Sequence edits to a minibinder against a MerR family regulator

The target was a MerR family transcriptional regulator from Gammaproteobacteria.

Target sequence: MNITVKTLTGTVLDDRVHLSLEEVCEACSVRTDWVVDLVNEGILEPSGDRRTEWKFSGSVLSRVQVARRLQSDLGINLAGIALAIDLLEEIEKMRCRLRGAHRESLNPEWPHR

Starting binder sequence: GIRVYAEALDTGETYEDEEELRRIAEAFKEGEEEMRRLALDVALRIAEGNPDLSVAFIFVEDDGSKFILPFTSEELAKELRRRLAAQ

Backbone model:
Amino acid sequence: MNITVKTLTGTVLDDRVHLSLEEVCEACSVRTDWVVDLVNEGILEPSGDRRTEWKFSGSVLSRVQVARRLQSDLGINLAGIALAIDLLEEIEKMRCRLRGAHRESLNPEWPHR
Amino acid sequence: GIRVYAEALDTGETYEDEEELRRIAEAFKEGEEEMRRLALDVALRIAEGNPDLSVAFIFVEDDGSKFILPFTSEELAKELRRRLAAQ
């Protein structure tokens, strides 16, 4: 079996697939109200003015799943989940920079915050 | 035609075995039951060795209509146990 790990552009294929709120809920097996809470918390940023017009990039599915797992496994609230997701994404950015810097040059500079 | 995307939900990775995805798309034309059976086989292989992994398939028809077929990690674990017991 060949499971392909997507690059940053790999989720762009999911940009060709836009999902409604109901479709996101169906794909991740989650409640509509909970996904609305994710949007209100800023964890998800759909396009569209009203929730009936919301369009989500297909790439949000993994964010929804991670959020669901963090809540069910750790029992943290949505504000904590938002922070955790931001930190996980920042860690992945640092990993990508380290792999790129190591491959081309000897400039392993960490970003300062 | 129908395009099929398969995503490992816990990692955000898409499954890009074009041949297997094409087979699932072709089965969709034959009926939901056959398509579901092939998709389940692929989902179990995607989740092999990762008992917490959920998989979703997204089918997109030419008119933009979508059909979504989720497999939770619990469903995949149950099916794997059933197949091992049948050996």

All structures and binding changes described here were computational predictions, not measurements.

The binder edit D10N was predicted to be unfavorable for binding relative to the parent sequence, meaning the best design so far. Loop residue D10 had hydrogen-bonded to target Q65 and formed a salt bridge with target R69. The neutral amide could not be placed confidently, so the lost charge was a possible but unconfirmed cause.

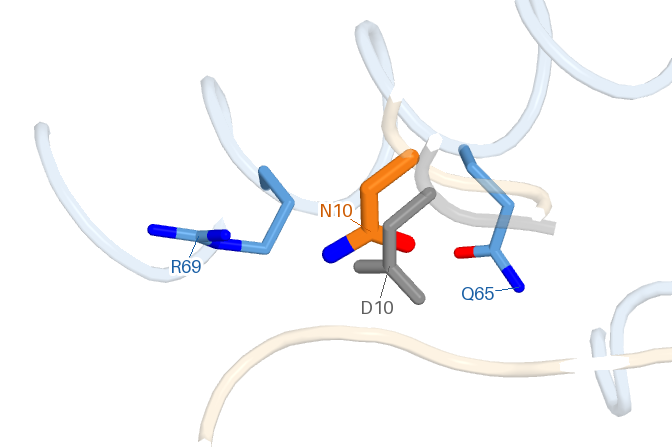
D10N near target Q65 and R69, with the old side chain in gray, the new one in orange and target residues in blue. Here and below, any dashes link polar atoms that lie close in one sampled model; only those that persist from model to model count as bonds in the text.

The D10F variant was predicted to bind less tightly than the parent sequence. Its position on the target was uncertain, but a phenyl ring could supply neither of the polar bonds to target Q65 and R69.

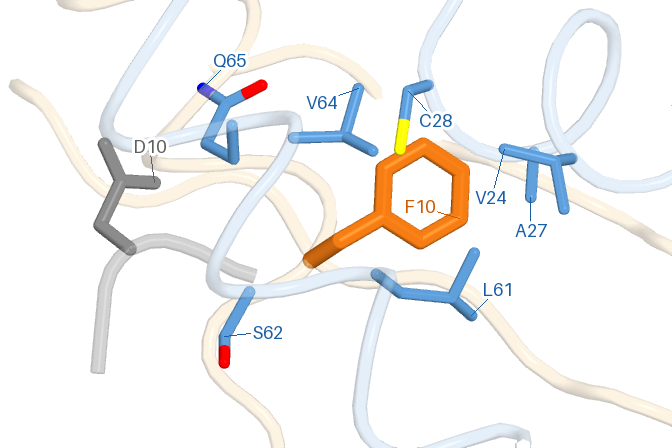
D10F laid onto the parent pose, near target C28, L61 and Q65.

With E48D, predicted binding moved in neither direction. This loop position made no lasting target contact with either acid. Binder S54 gained a hydrogen bond to target Q65, without evident benefit, and the edit was not kept.

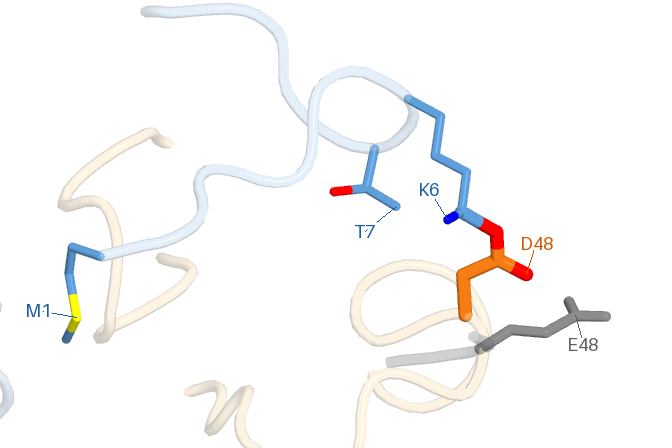
E48D with target M1, K6 and T7.

Together, T14E, E16M, K66Y and I68K gave a much worse predicted binder. In the parent's fourth strand, K66 had formed a salt bridge with target E23 and a hydrogen bond to the target H18 backbone, while I68 rested against target E23, E26 and A27. Disturbing both plausibly mattered, although no reliable complex emerged and the edits were not separated.

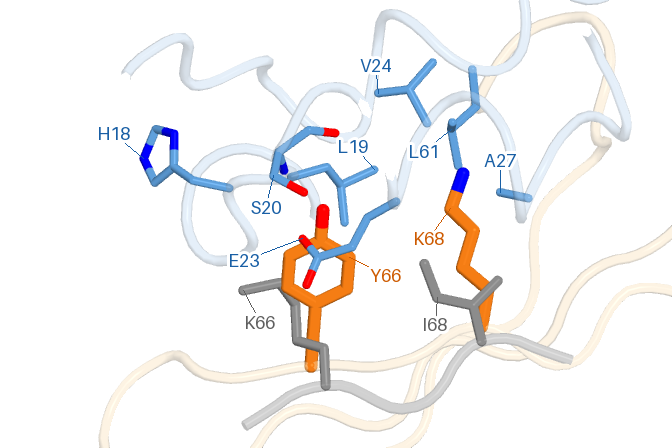
K66Y and I68K laid onto the parent pose, near target H18, E23 and A27.

The combination L9V, E16G, E48Q and K66N was strongly unfavorable for predicted binding. Valine shortened a loop side chain that had lain against target L61 and Q65, and asparagine lacked lysine's reach and charge for target E23. Either could have contributed, but the binding geometry was unresolved.

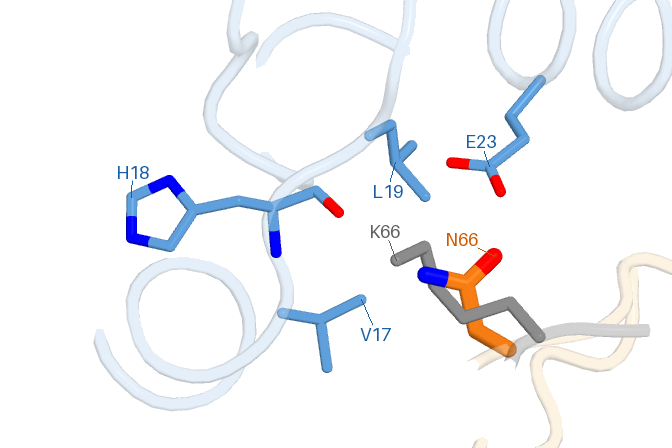
K66N laid onto the parent pose, near target H18, L19 and E23.

The variant carrying E16S, R45N, E48S and D52F was expected to bind more weakly than its parent. Of these binder residues, only D52 had grazed the target, at R69. The parent's contacts did little to explain the loss, and the variant had no dependable placement.

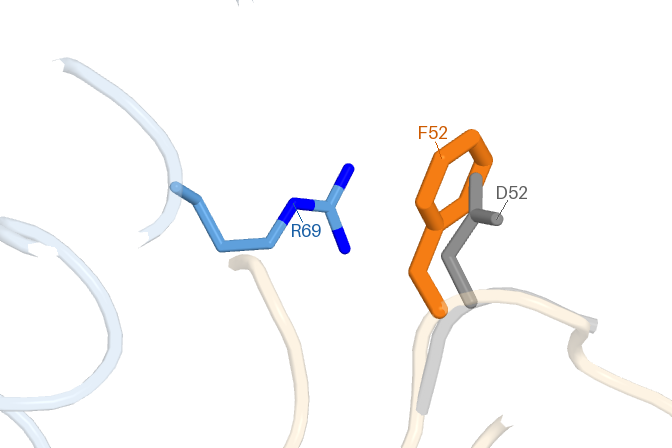
D52F laid onto the parent pose, near target R69.

L9F, I46R and E48P shifted predicted binding downward. Only L9 had made steady contact, with target L61 and Q65. A rigid ring may have fitted poorly there, but the complex was uncertain, and the new charge in the second helix or the loop proline could also have been responsible.

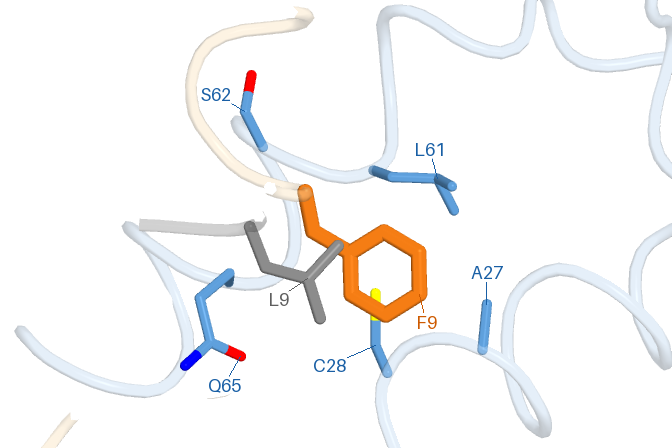
L9F laid onto the parent pose, near target L61, S62 and Q65.

Y5L made a worse binder in the prediction. Y5, in the first strand, had covered target L13 and V17. Leucine kept the hydrophobic character yet gave no convincing complex, suggesting that this patch preferred the broader aromatic side chain.

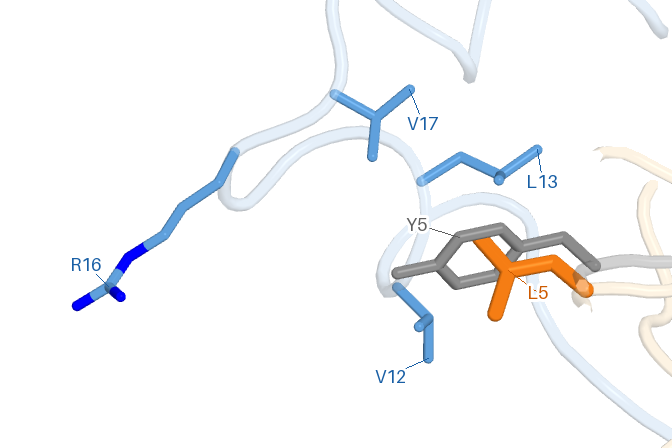
Y5L with target L13, R16 and V17.

T14V had a large favorable effect on predicted binding. Threonine in the second strand had only brushed target K6, whereas valine packed against target V12 and L13. Exchanging a hydroxyl for a methyl probably suited this nonpolar patch. The binder also repositioned, gaining a salt bridge from E16 to target R16 and a hydrogen bond from S54 to target Q65. This variant became the parent sequence.

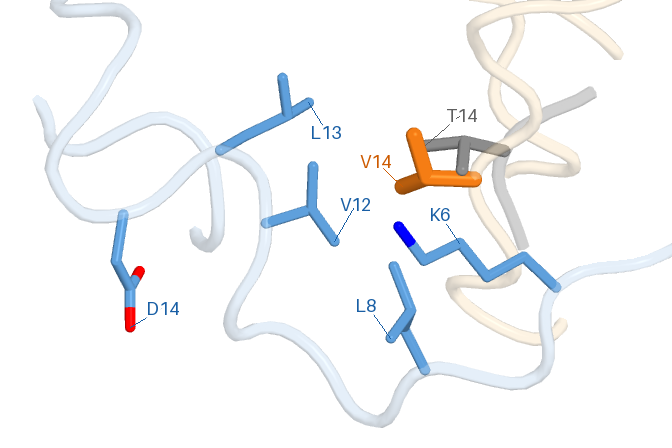
T14V with target K6, V12 and L13.

On this background, the D10N variant was predicted to bind far less tightly than the parent sequence. D10 had still engaged target Q65 and R69, and removing its charge without any other edit again left the complex poorly defined.

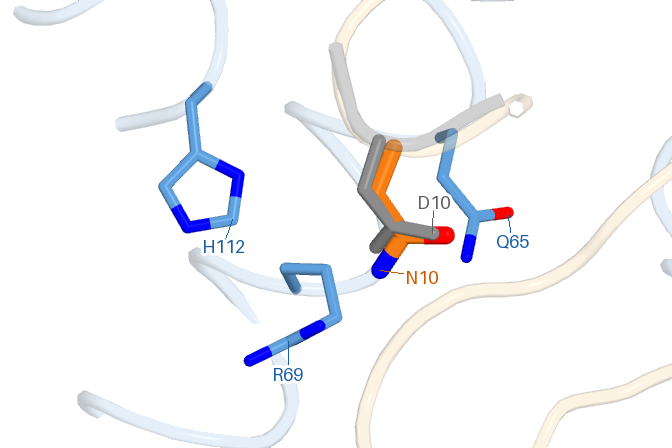
D10N laid onto the parent pose, near target Q65 and R69.

E7M, D10N and F59L together moved predicted binding upward. E7, in the first strand, had only skimmed the target, while the flexible, nonpolar M7 settled against target L61. N10 kept the hydrogen bond to target Q65 without the R69 salt bridge, and position 59 stayed off the interface. The binder shifted, and its L9 backbone bonded to target S62. The salt bridge was thus dispensable in this setting, although no single edit could be credited. All three were carried forward.

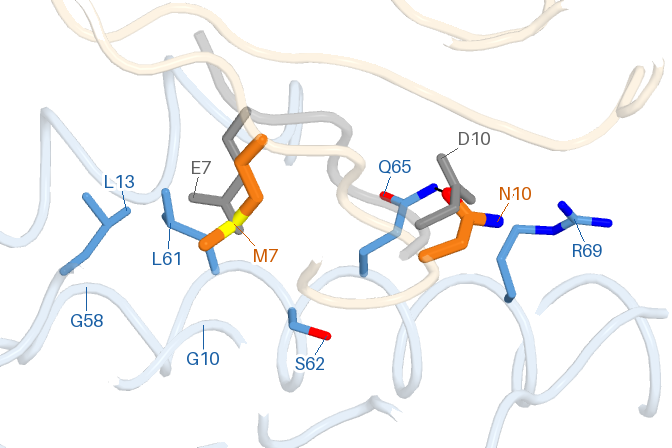
D10N and E7M with target L61, Q65 and R69.

G12N, E13V, E18R and E74M yielded a considerably worse predicted binder. Second-strand G12 had made backbone hydrogen bonds with target T9 and G10, E13 had paired with target K6, and E18 had lain against target W110. A side chain at position 12 may have crowded the close backbone approach, but without a trustworthy complex the cause remained open.

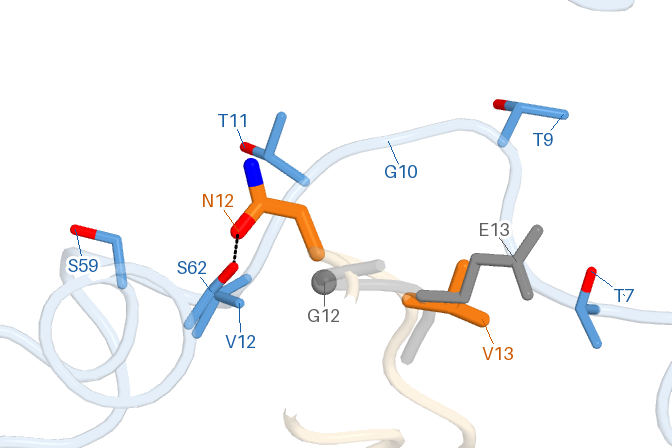
G12N and E13V with target T9, G10 and T11.

The set N10D, E13A, R23E and E61R was favorable for predicted binding. D10 held target Q65 without regaining the salt bridge. A13 gave up glutamate's contacts with target K6, T9 and P108 and nestled against target N107, while positions 23 and 61 made no steady contact. Binder L9 lost its bond to target S62, but V14, Y15 and E20 gained hydrogen bonds to target N107, P108 and W110, respectively. The small alanine may have made room for this terminal loop, though it was not tested alone. The variant became the new parent.

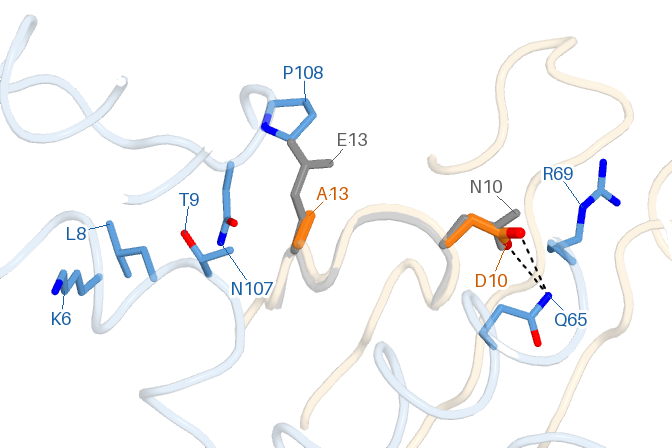
N10D and E13A with target Q65, N107 and P108.

The V14L, E18D, K66E and I68L variant was expected to bind much less tightly than the parent sequence. K66E put a negative charge where lysine had paired with target E23, making repulsion plausible. The other edits reshaped side chains that had met target L13, W110 and A27. The arrangement of this complex could not be established.

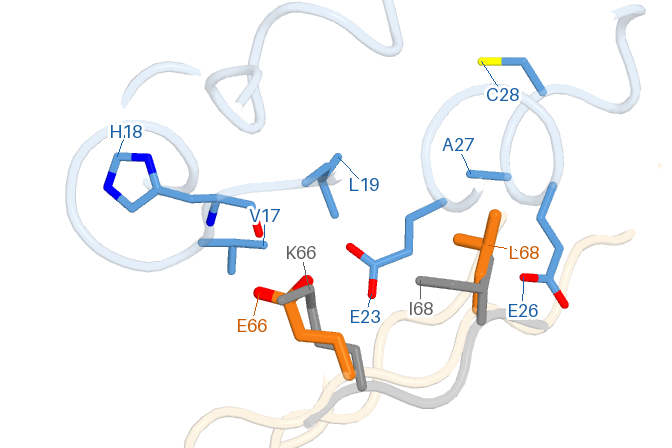
K66E and I68L laid onto the parent pose, near target L19, E23 and A27.

P70Y sent predicted binding sharply downward. The compact fourth-strand proline had sat against target A27. No credible placement was found for tyrosine, which may have been too bulky or may have freed a backbone that proline had constrained.

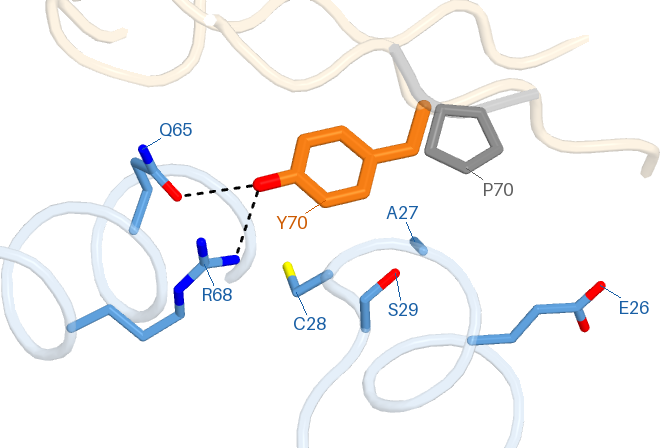
P70Y with target E26, A27 and C28.

M7A, A13E and V14T produced a far worse predicted binder. A7 lost methionine's contacts with target L61 and S62, and E13 left target N107. T14 still touched target L13 and formed hydrogen bonds with target T11, but the binder moved, and Y15 and E18 lost contact with target W110. The new polar bonds apparently did not offset the lost packing.

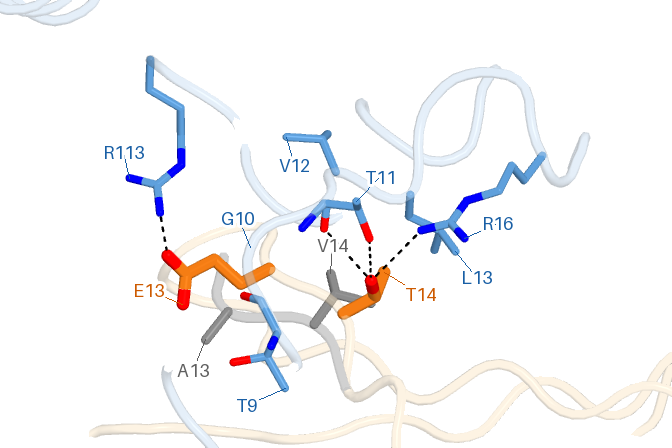
V14T and A13E with target T11, V12 and L13.

A8Y, A13E and V42E were highly unfavorable for predicted binding. Position 8 stayed clear of the target, E13 lay against target L8 instead of N107, and the charged E42 lost the contact that valine in the second helix had made with target W110. The binder shifted, losing its hydrogen bonds to target N107 and P108 and the contact between its L9 and target C28. Both A13E variants therefore loosened the modelled hold on the terminal loop, though neither isolated that edit.

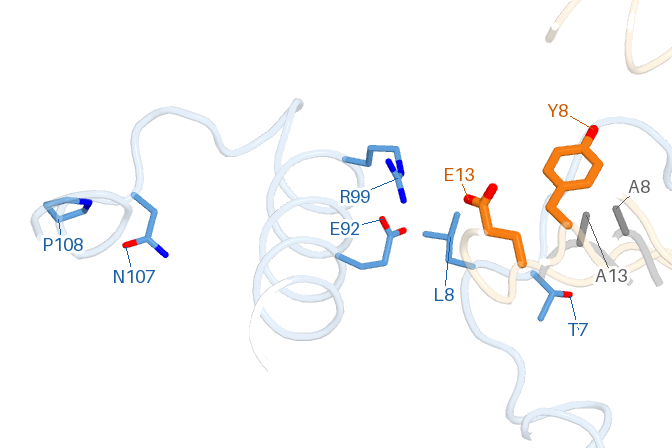
A13E and A8Y with target L8, N107 and P108.

The best design overall carried E7M, E13A, T14V, R23E, F59L and E61R. It had a confidently modelled interface and was predicted to bind far better than the starting binder.

Final binder sequence: GIRVYAMALDTGAVYEDEEELREIAEAFKEGEEEMRRLALDVALRIAEGNPDLSVAFILVRDDGSKFILPFTSEELAKELRRRLAAQ

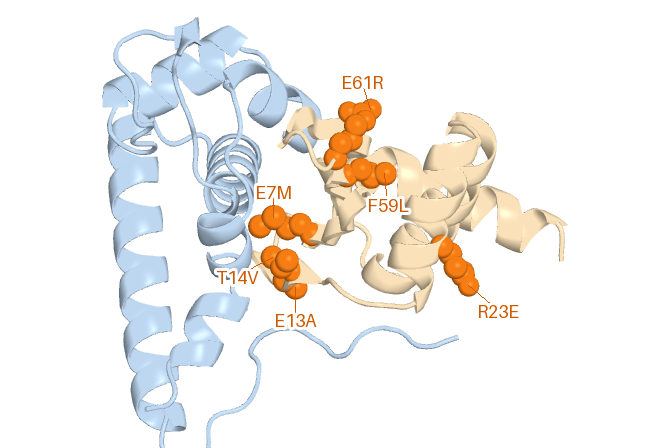
The final complex, with the target in pale blue, the binder in pale orange and side chains that differ from the start as orange spheres.

The predictions favored nonpolar coverage of target L13, V17 and L61, supplied by an aromatic Y5, a flexible M7, L9 and a compact V14. Valine at binder position 14 was the only gain traced to a single edit. They also favored small residues at binder positions 12 and 13, beside target G10 and N107, with binder Y15, V42 and I46 helping to enclose target W110. Binder position 10 called for a hydrogen-bonding partner for target Q65, most dependably aspartate, while a positive K66 matched target E23 and binder I68 and P70 fitted against target A27.

In the binder, the predictions argued against leucine at 5, phenylalanine at 10, threonine at 14 and tyrosine at 70. Replacing K66, resizing L9 and placing glutamate at 13 or 42 also appeared unfavorable, although that evidence came only from combined edits.